# Mutating a nanobody against a stress-response barrel protein

The target is a stress-response A/B barrel domain-containing protein.

Target sequence: MSLTHTVLFQFKADVDSNDVKETCKGFLNLKDQCIHPTSNNPYIISVKGGKDNSPEGMQNGITHGFVLTFNSAEDRDYYVKSDSAHHAFVAKVGGFLEKVIVVDFEDGVY

Starting nanobody, numbered sequentially along the chain: QVQLQESGGGLVQAGGSLRLSCAASGNISSLYYMGWYRQAPGKEREFVAAIFEDGSIVYADSVKGRFTISRDNAKNTVYLQMNSLKPEDTAVYYCASDLPLYWGQGTQVTVSS

Backbone model:
Amino acid sequence: MSLTHTVLFQFKADVDSNDVKETCKGFLNLKDQCIHPTSNNPYIISVKGGKDNSPEGMQNGITHGFVLTFNSAEDRDYYVKSDSAHHAFVAKVGGFLEKVIVVDFEDGVY
Amino acid sequence: QVQLQESGGGLVQAGGSLRLSCAASGNISSLYYMGWYRQAPGKEREFVAAIFEDGSIVYADSVKGRFTISRDNAKNTVYLQMNSLKPEDTAVYYCASDLPLYWGQGTQVTVSS
Repeated sequence: MSLTHTVLFQFKADVDSNDVKETCKGFLNLKDQCIHPTSNNPYIISVKGGKDNSPEGMQNGITHGFVLTFNSAEDRDYYVKSDSAHHAFVAKVGGFLEKVIVVDFEDGVY
Repeated sequence: QVQLQESGGGLVQAGGSLRLSCAASGNISSLYYMGWYRQAPGKEREFVAAIFEDGSIVYADSVKGRFTISRDNAKNTVYLQMNSLKPEDTAVYYCASDLPLYWGQGTQVTVSS
């Protein structure tokens, strides 16, 4: 059953706009860079993300959102816990972020 | 809430070694990763090294082969062994955790030529 991994970022106010853009591109590039150790192939179904543009004013400081889709919870667990491309991304961008919110779900599970 | 406390900084001659410690306390039942960042005067804070929950380790290229990160899970403490220190390693070193929801107050490392 597919799993949706939702990641919301608040970048620190003083982070340069080029660093923000490179962080976003780096996140999107994980789709190609994250390789499953058994298949030796990319395993993330999709990565979508970008700058918030909601007019409702309910962002609570969040500036950017990213949504990843996995085939299984097992693939999401590998991504979070073990994937070396993901680890390198986290290490690189960790200093730019004021807040991170992560919410994961399977569609239709309440 | 997680509290991070760094120690082990100081003044050392070029070529010398220091070992930094970072102890985590508070609501620490599961930490995703712990790592080190540094900030030299007039520079942006930069990544140094991290160790993840699964034991995976990442180093910045500038310290690879000279610095070693390790973890004692029983003490919830991370160490940074810094060897072959150079004047450009002079900075305040910060411990950080969990993308980075938590930061320590920093410990000064000064490497004299």

Every structure here, and every verdict on whether a mutation strengthens, weakens or maintains binding, is computed rather than measured.

## CDR1, CDR2 and CDR3 around the target's Val90

Where Y33E is made, the binder's predicted affinity drops sharply. Its Tyr33, in CDR1, rests against Val90 on a target helix, and the glutamate variant has no reliable bound structure. A charged carboxylate is probably a poor substitute for an aromatic ring beside a nonpolar valine.

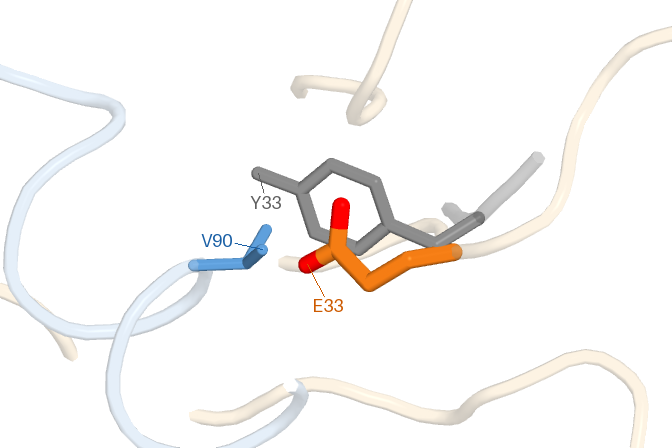
Y33E beside target Val90, with the old side chain in gray, the new one in orange and target residues in blue. Throughout, dashed lines are the polar contacts of just the one model drawn; the description keeps to bonds found in a majority of the models.

Modeling suggests that, with I28T+F52W+L99F, the binder loses affinity. Its Ile28 has no lasting contact with the target, but Phe52 in CDR2 lies against target His87 and Val90, and Leu99 in CDR3 also meets Val90. Two larger side chains may crowd that patch, though the variant's placement is uncertain and no mutation can be singled out.

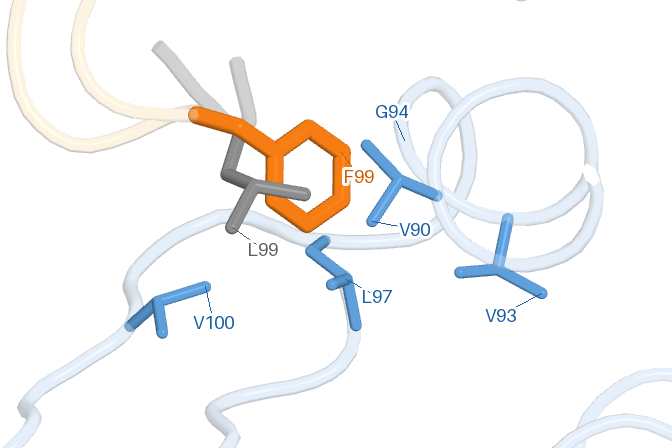
L99F with target Val90, Val93, Gly94, Leu97 and Val100.

A quick pass on Y32S+F52N+D54H: it seems to hurt predicted binding badly. In the baseline, the binder's Tyr32 touches target Val80 and Val90 and hydrogen-bonds to the Val80 backbone and to His86, while its Asp54 only grazes the surface. Trading two rings for small polar groups probably strips away nonpolar contact, and no dependable complex emerges.

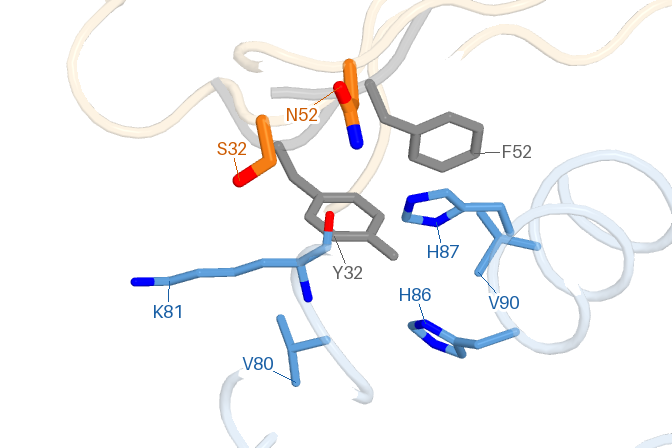
F52N and Y32S overlaid on the baseline pose, with target Val80, His86, His87 and Val90.

With F52T alone, computed affinity falls steeply. The binder no longer settles into a clear position, plausibly because a short, branched threonine cannot span target His87 and Val90 as a phenyl ring does. The starting design remains the baseline.

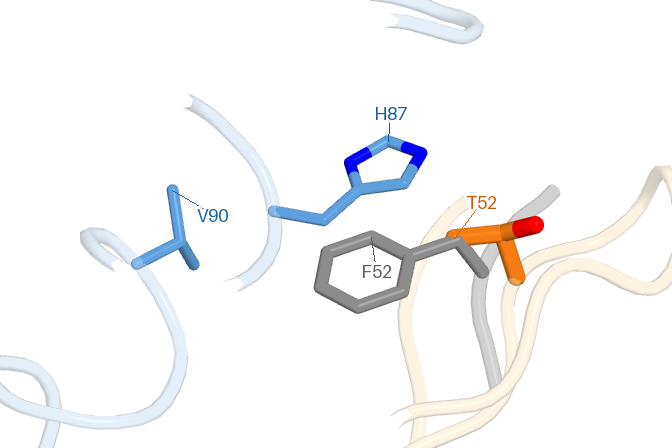
F52T superimposed on the baseline pose beside target His87 and Val90.

## CDR2 and the target's Lys81 to His87 stretch

Modeling suggests that the binder roughly retains its affinity with S56K. Its Ser56 only brushes target His87, whereas lysine lies against that ring and hydrogen-bonds to target Ser84 and the Ser82 backbone. Meanwhile, the binder's Pro100 loses contact with target Gly94, which may offset the gains. The mutation is not kept.

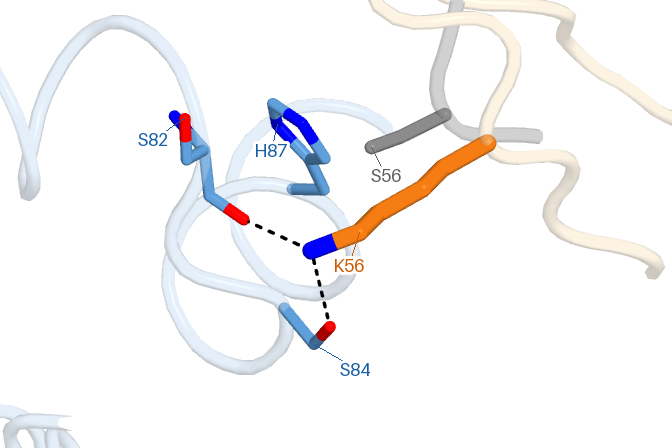
S56K with target Ser82, Ser84 and His87.

A look at D54K: it seems to help predicted binding. The binder's Asp54 skims target Lys81, Ser82 and His87, while the new lysine rests against Lys81. Two lysines offer no charge attraction, so any local benefit may come from their hydrocarbon stems. Elsewhere, binder Val58 gains contact with target Ala88, and binder Arg45 is no longer close to the like-charged target Lys12. D54K joins the baseline.

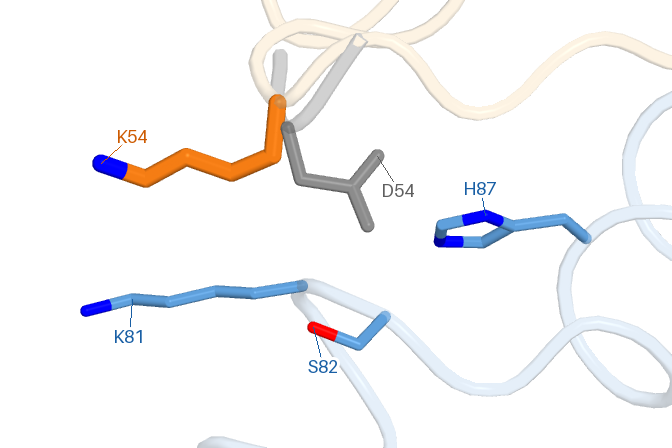
D54K with target Lys81, Ser82 and His87.

Where F52G is made, expected affinity plunges. Glycine removes the side chain that covers target His87 and Val90, and it may also loosen CDR2. The variant has no convincing bound arrangement.

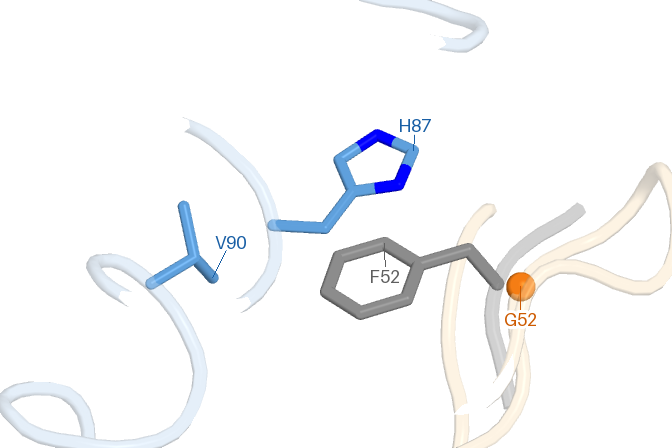
F52G placed on the baseline pose, next to target His87 and Val90.

In the models, Y32F+F52T+P100W costs the binder much of its affinity. Phenylalanine lacks the hydroxyl with which binder Tyr32 probably bonds to the target's Val80 backbone, and tryptophan adds bulk where binder Pro100 just reaches target Leu97. The complex is unresolved, and since F52T was already damaging alone, the trial says little about the other two mutations.

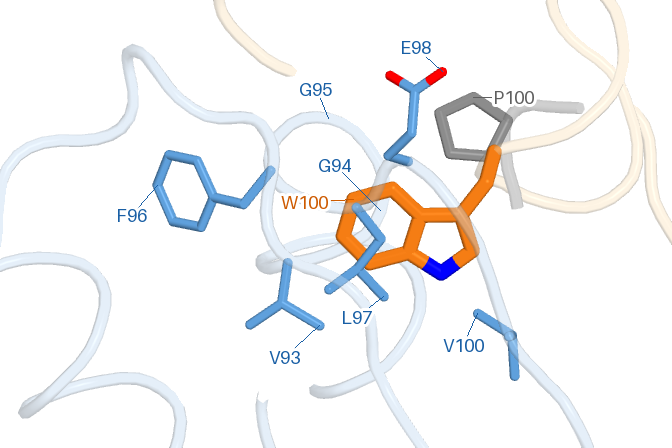
P100W overlaid on the baseline pose, with target Val93 through Glu98 and Val100.

A quick pass on K54N+S56N+V58T: it seems to help predicted binding greatly. In the binder's CDR2, Asn54 exchanges packing against target Lys81 for a hydrogen bond to its backbone. Asn56 keeps the bond that serine makes to target His87 in this baseline, leans on that ring and also bonds to the target's Ser82 backbone. Thr58 touches only target Ala88, where valine also reached His87 and Ala91.

Further contacts appear between binder Phe47 and target Lys92, binder Phe52 and target Ala91, and binder Trp103 and target Gly95. Asparagine can both donate and accept hydrogen bonds, which plausibly suits this exposed stretch of backbone. The gain belongs to the mutations as a set, and all three enter the baseline.

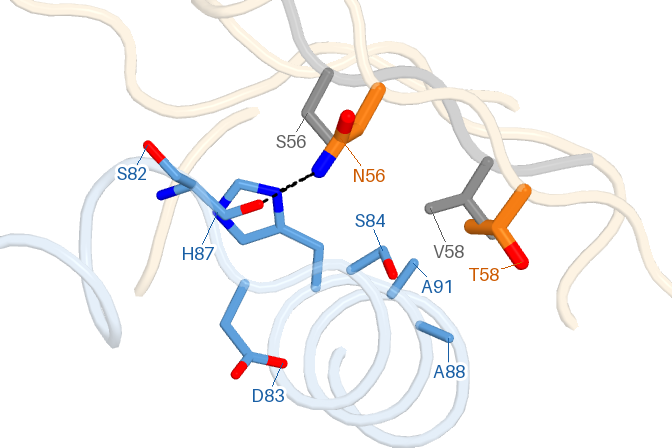
V58T and S56N with target Ser82, Ser84, His87, Ala88 and Ala91.

## CDR3 beside the target's Gly94

Where L101K is made, predicted affinity climbs. The binder's Leu101 sits against target Gly94, but the lysine has no persistent partner, so its own contacts do not explain the result. The benefit may be indirect: binder Pro100 now meets Lys99 and Val100 on a target strand, and binder Asn56 settles against target Ser84. L101K is carried forward.

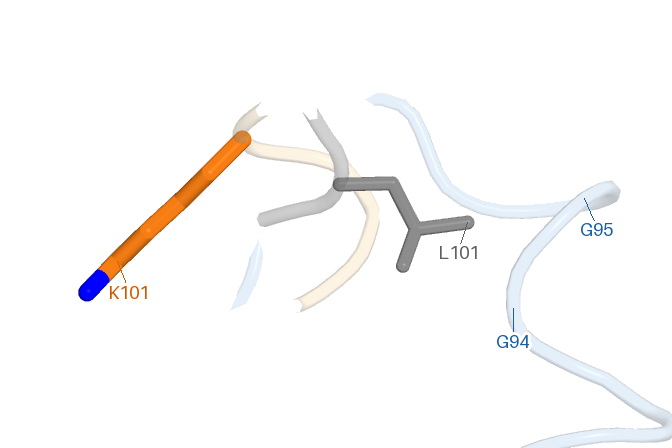
L101K near target Gly94 and Gly95.

## The loops facing the target's Val80 to Gly94

Modeling suggests a large loss of affinity with F52W. The binder's Phe52 now nestles among target His87, Val90 and Ala91, and the tryptophan variant cannot be placed with confidence. Since smaller residues also fare poorly, this site seems to need a particular size and shape as well as nonpolar character.

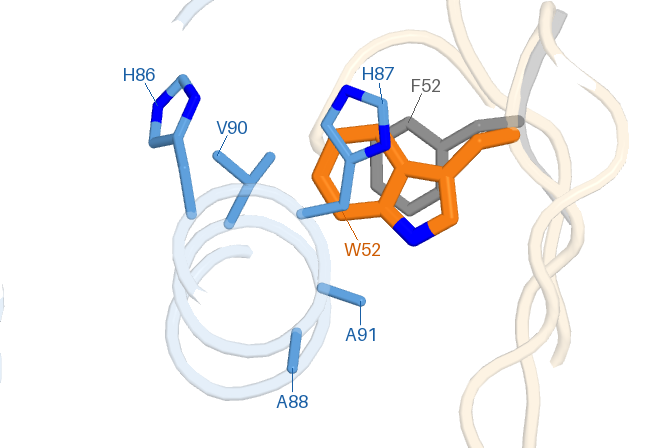
F52W superimposed on the baseline pose, with target His87, Val90 and Ala91.

A look at F52Y+N54S+N56D: it seems to weaken computed binding severely. Tyrosine adds a hydroxyl to a closely packed ring, serine shortens the reach toward target Lys81, and aspartate lacks the amide donor that probably bonds to the target's Ser82 backbone. Without a trustworthy complex, any of these could be responsible.

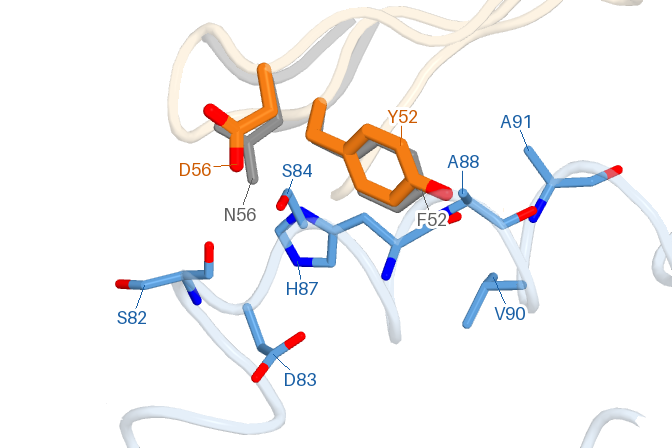
F52Y and N56D on the baseline pose, with target Ser82, Ser84, His87, Val90 and Ala91.

With N54H, predicted affinity tumbles. The binder's Asn54 hydrogen-bonds to the backbone of target Lys81, and the histidine variant finds no well-defined binding position. A rigid imidazole may be unable either to reproduce that bond or to lie along Lys81 as the flexible lysine did.

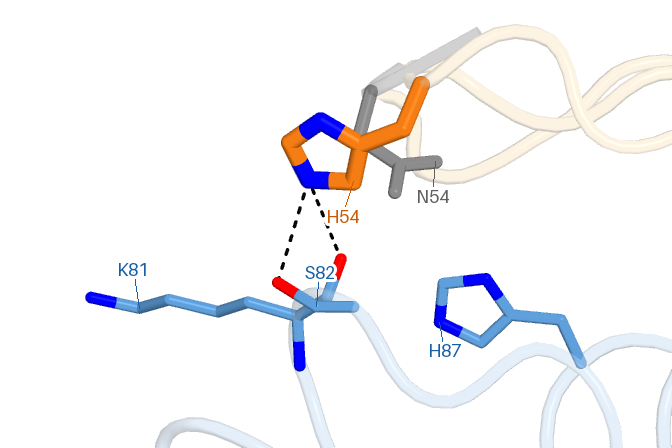
N54H with target Lys81, Ser82 and His87.

Modeling indicates that the binder gives up a great deal of affinity with Y32D+F52L+L99A. In the baseline, its Tyr32 holds target Val80, its Phe52 covers the helix around target Val90, and its Leu99 now meets target Gly94. Shrinking all three likely removes support from every CDR at once, and the bound structure becomes uncertain.

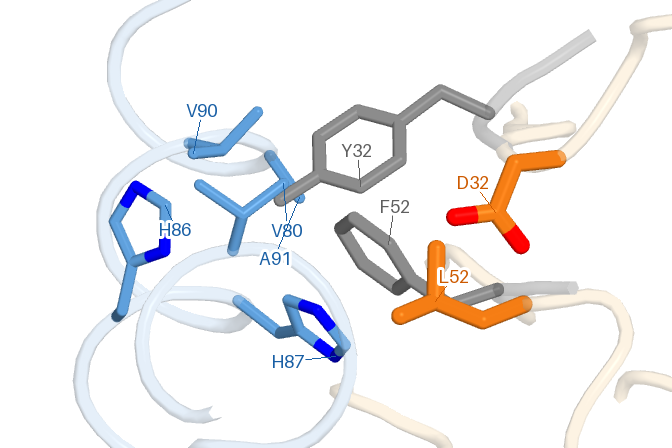
F52L and Y32D overlaid on the baseline pose, with target Val80, His86, His87, Val90 and Ala91.

A quick pass on Y33G+N54D+L99I: it seems to do heavy damage to predicted binding. The binder shifts to a different pose. Its Gly33 and Ile99 make no stable contacts, where their predecessors touched target Val90 and Gly94 respectively, and its Asp54 only grazes target Lys81 in place of the backbone bond. An opposite charge near that lysine is evidently not enough to compensate.

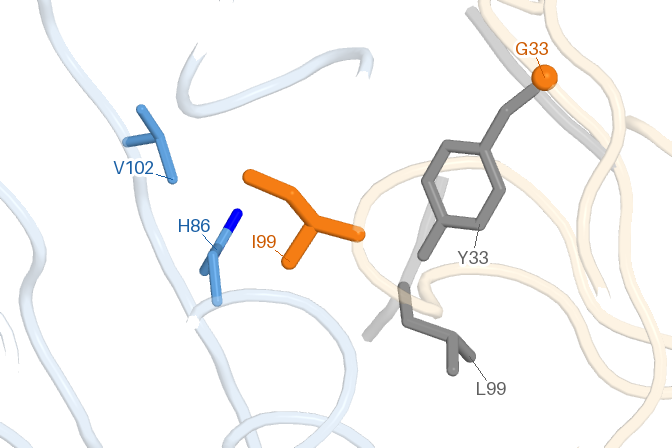
L99I and Y33G, with the old binder laid onto the new pose near target His86 and Val102.

Where N56S is made, modeled affinity falls a long way. Serine still hydrogen-bonds to target His87, but the bond to the target's Ser82 backbone and the packing against Ser84 and His87 disappear. This reversal isolates one part of the earlier CDR2 triple mutation and shows that Asn56 matters in this baseline. Reach alone may not be the reason, since the longer lysine made similar contacts in the starting design without a net gain.

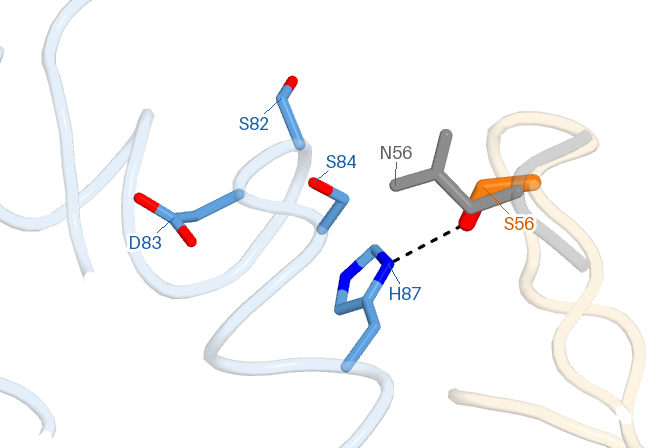
N56S with target Ser82, Asp83, Ser84 and His87.

Modeling suggests that affinity drops far below the baseline with Y32N+Y33G+F52L. These mutations remove the binder's rings from target Val80, His87, Val90 and Ala91, leaving no credible bound structure. The result fits the earlier single mutations at positions 33 and 52, though it does not separate out the role of Tyr32.

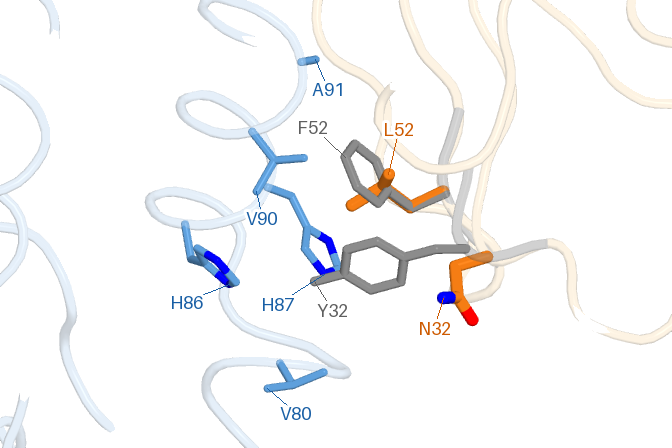
Y32N and F52L placed on the baseline pose, with target Val80, His86, His87, Val90 and Ala91.

## The whole interface

The best design carries D54N+S56N+V58T+L101K. It is predicted to bind far better than the starting nanobody, and its interface is modeled with confidence.

Final sequence: QVQLQESGGGLVQAGGSLRLSCAASGNISSLYYMGWYRQAPGKEREFVAAIFENGNITYADSVKGRFTISRDNAKNTVYLQMNSLKPEDTAVYYCASDLPKYWGQGTQVTVSS

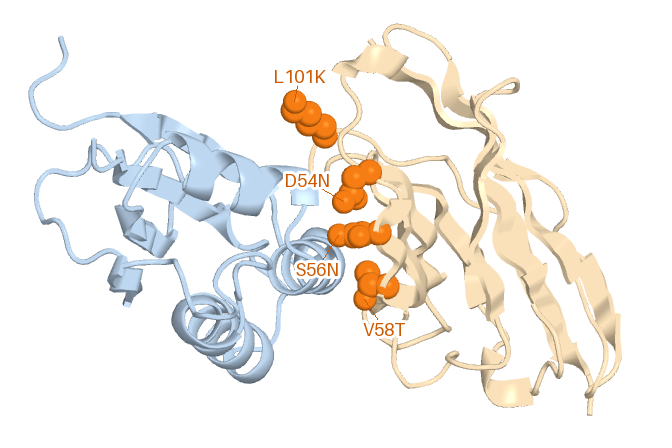
The final complex, with the target in pale blue, the binder in pale orange and the side chains that differ from the start as orange spheres.

The predictions favor a binder that lays aromatic rings on the target's helical surface. The clearest case is phenylalanine at binder position 52, against target His87, Val90 and Ala91, followed by tyrosine at 33 against Val90. Binder Tyr32 on target Val80 also looks worth keeping, although it was only changed alongside other residues.

Next to those rings, the predictions favor compact, neutral amides: binder Asn54 for the target's Lys81 backbone, and binder Asn56 for its Ser82 backbone and His87. The binder's Thr58 fits this arrangement but was never tested alone. In CDR3, lysine is preferred to leucine at 101, perhaps because it lets Pro100 reach the target strand. Framework residues Tyr37, Phe47 and Trp103 add contacts whose importance is untested.

The changes to avoid, on these predictions, are shrinking or enlarging the binder's Phe52, putting glutamate at 33 or histidine at 54, and shortening Asn56 to serine.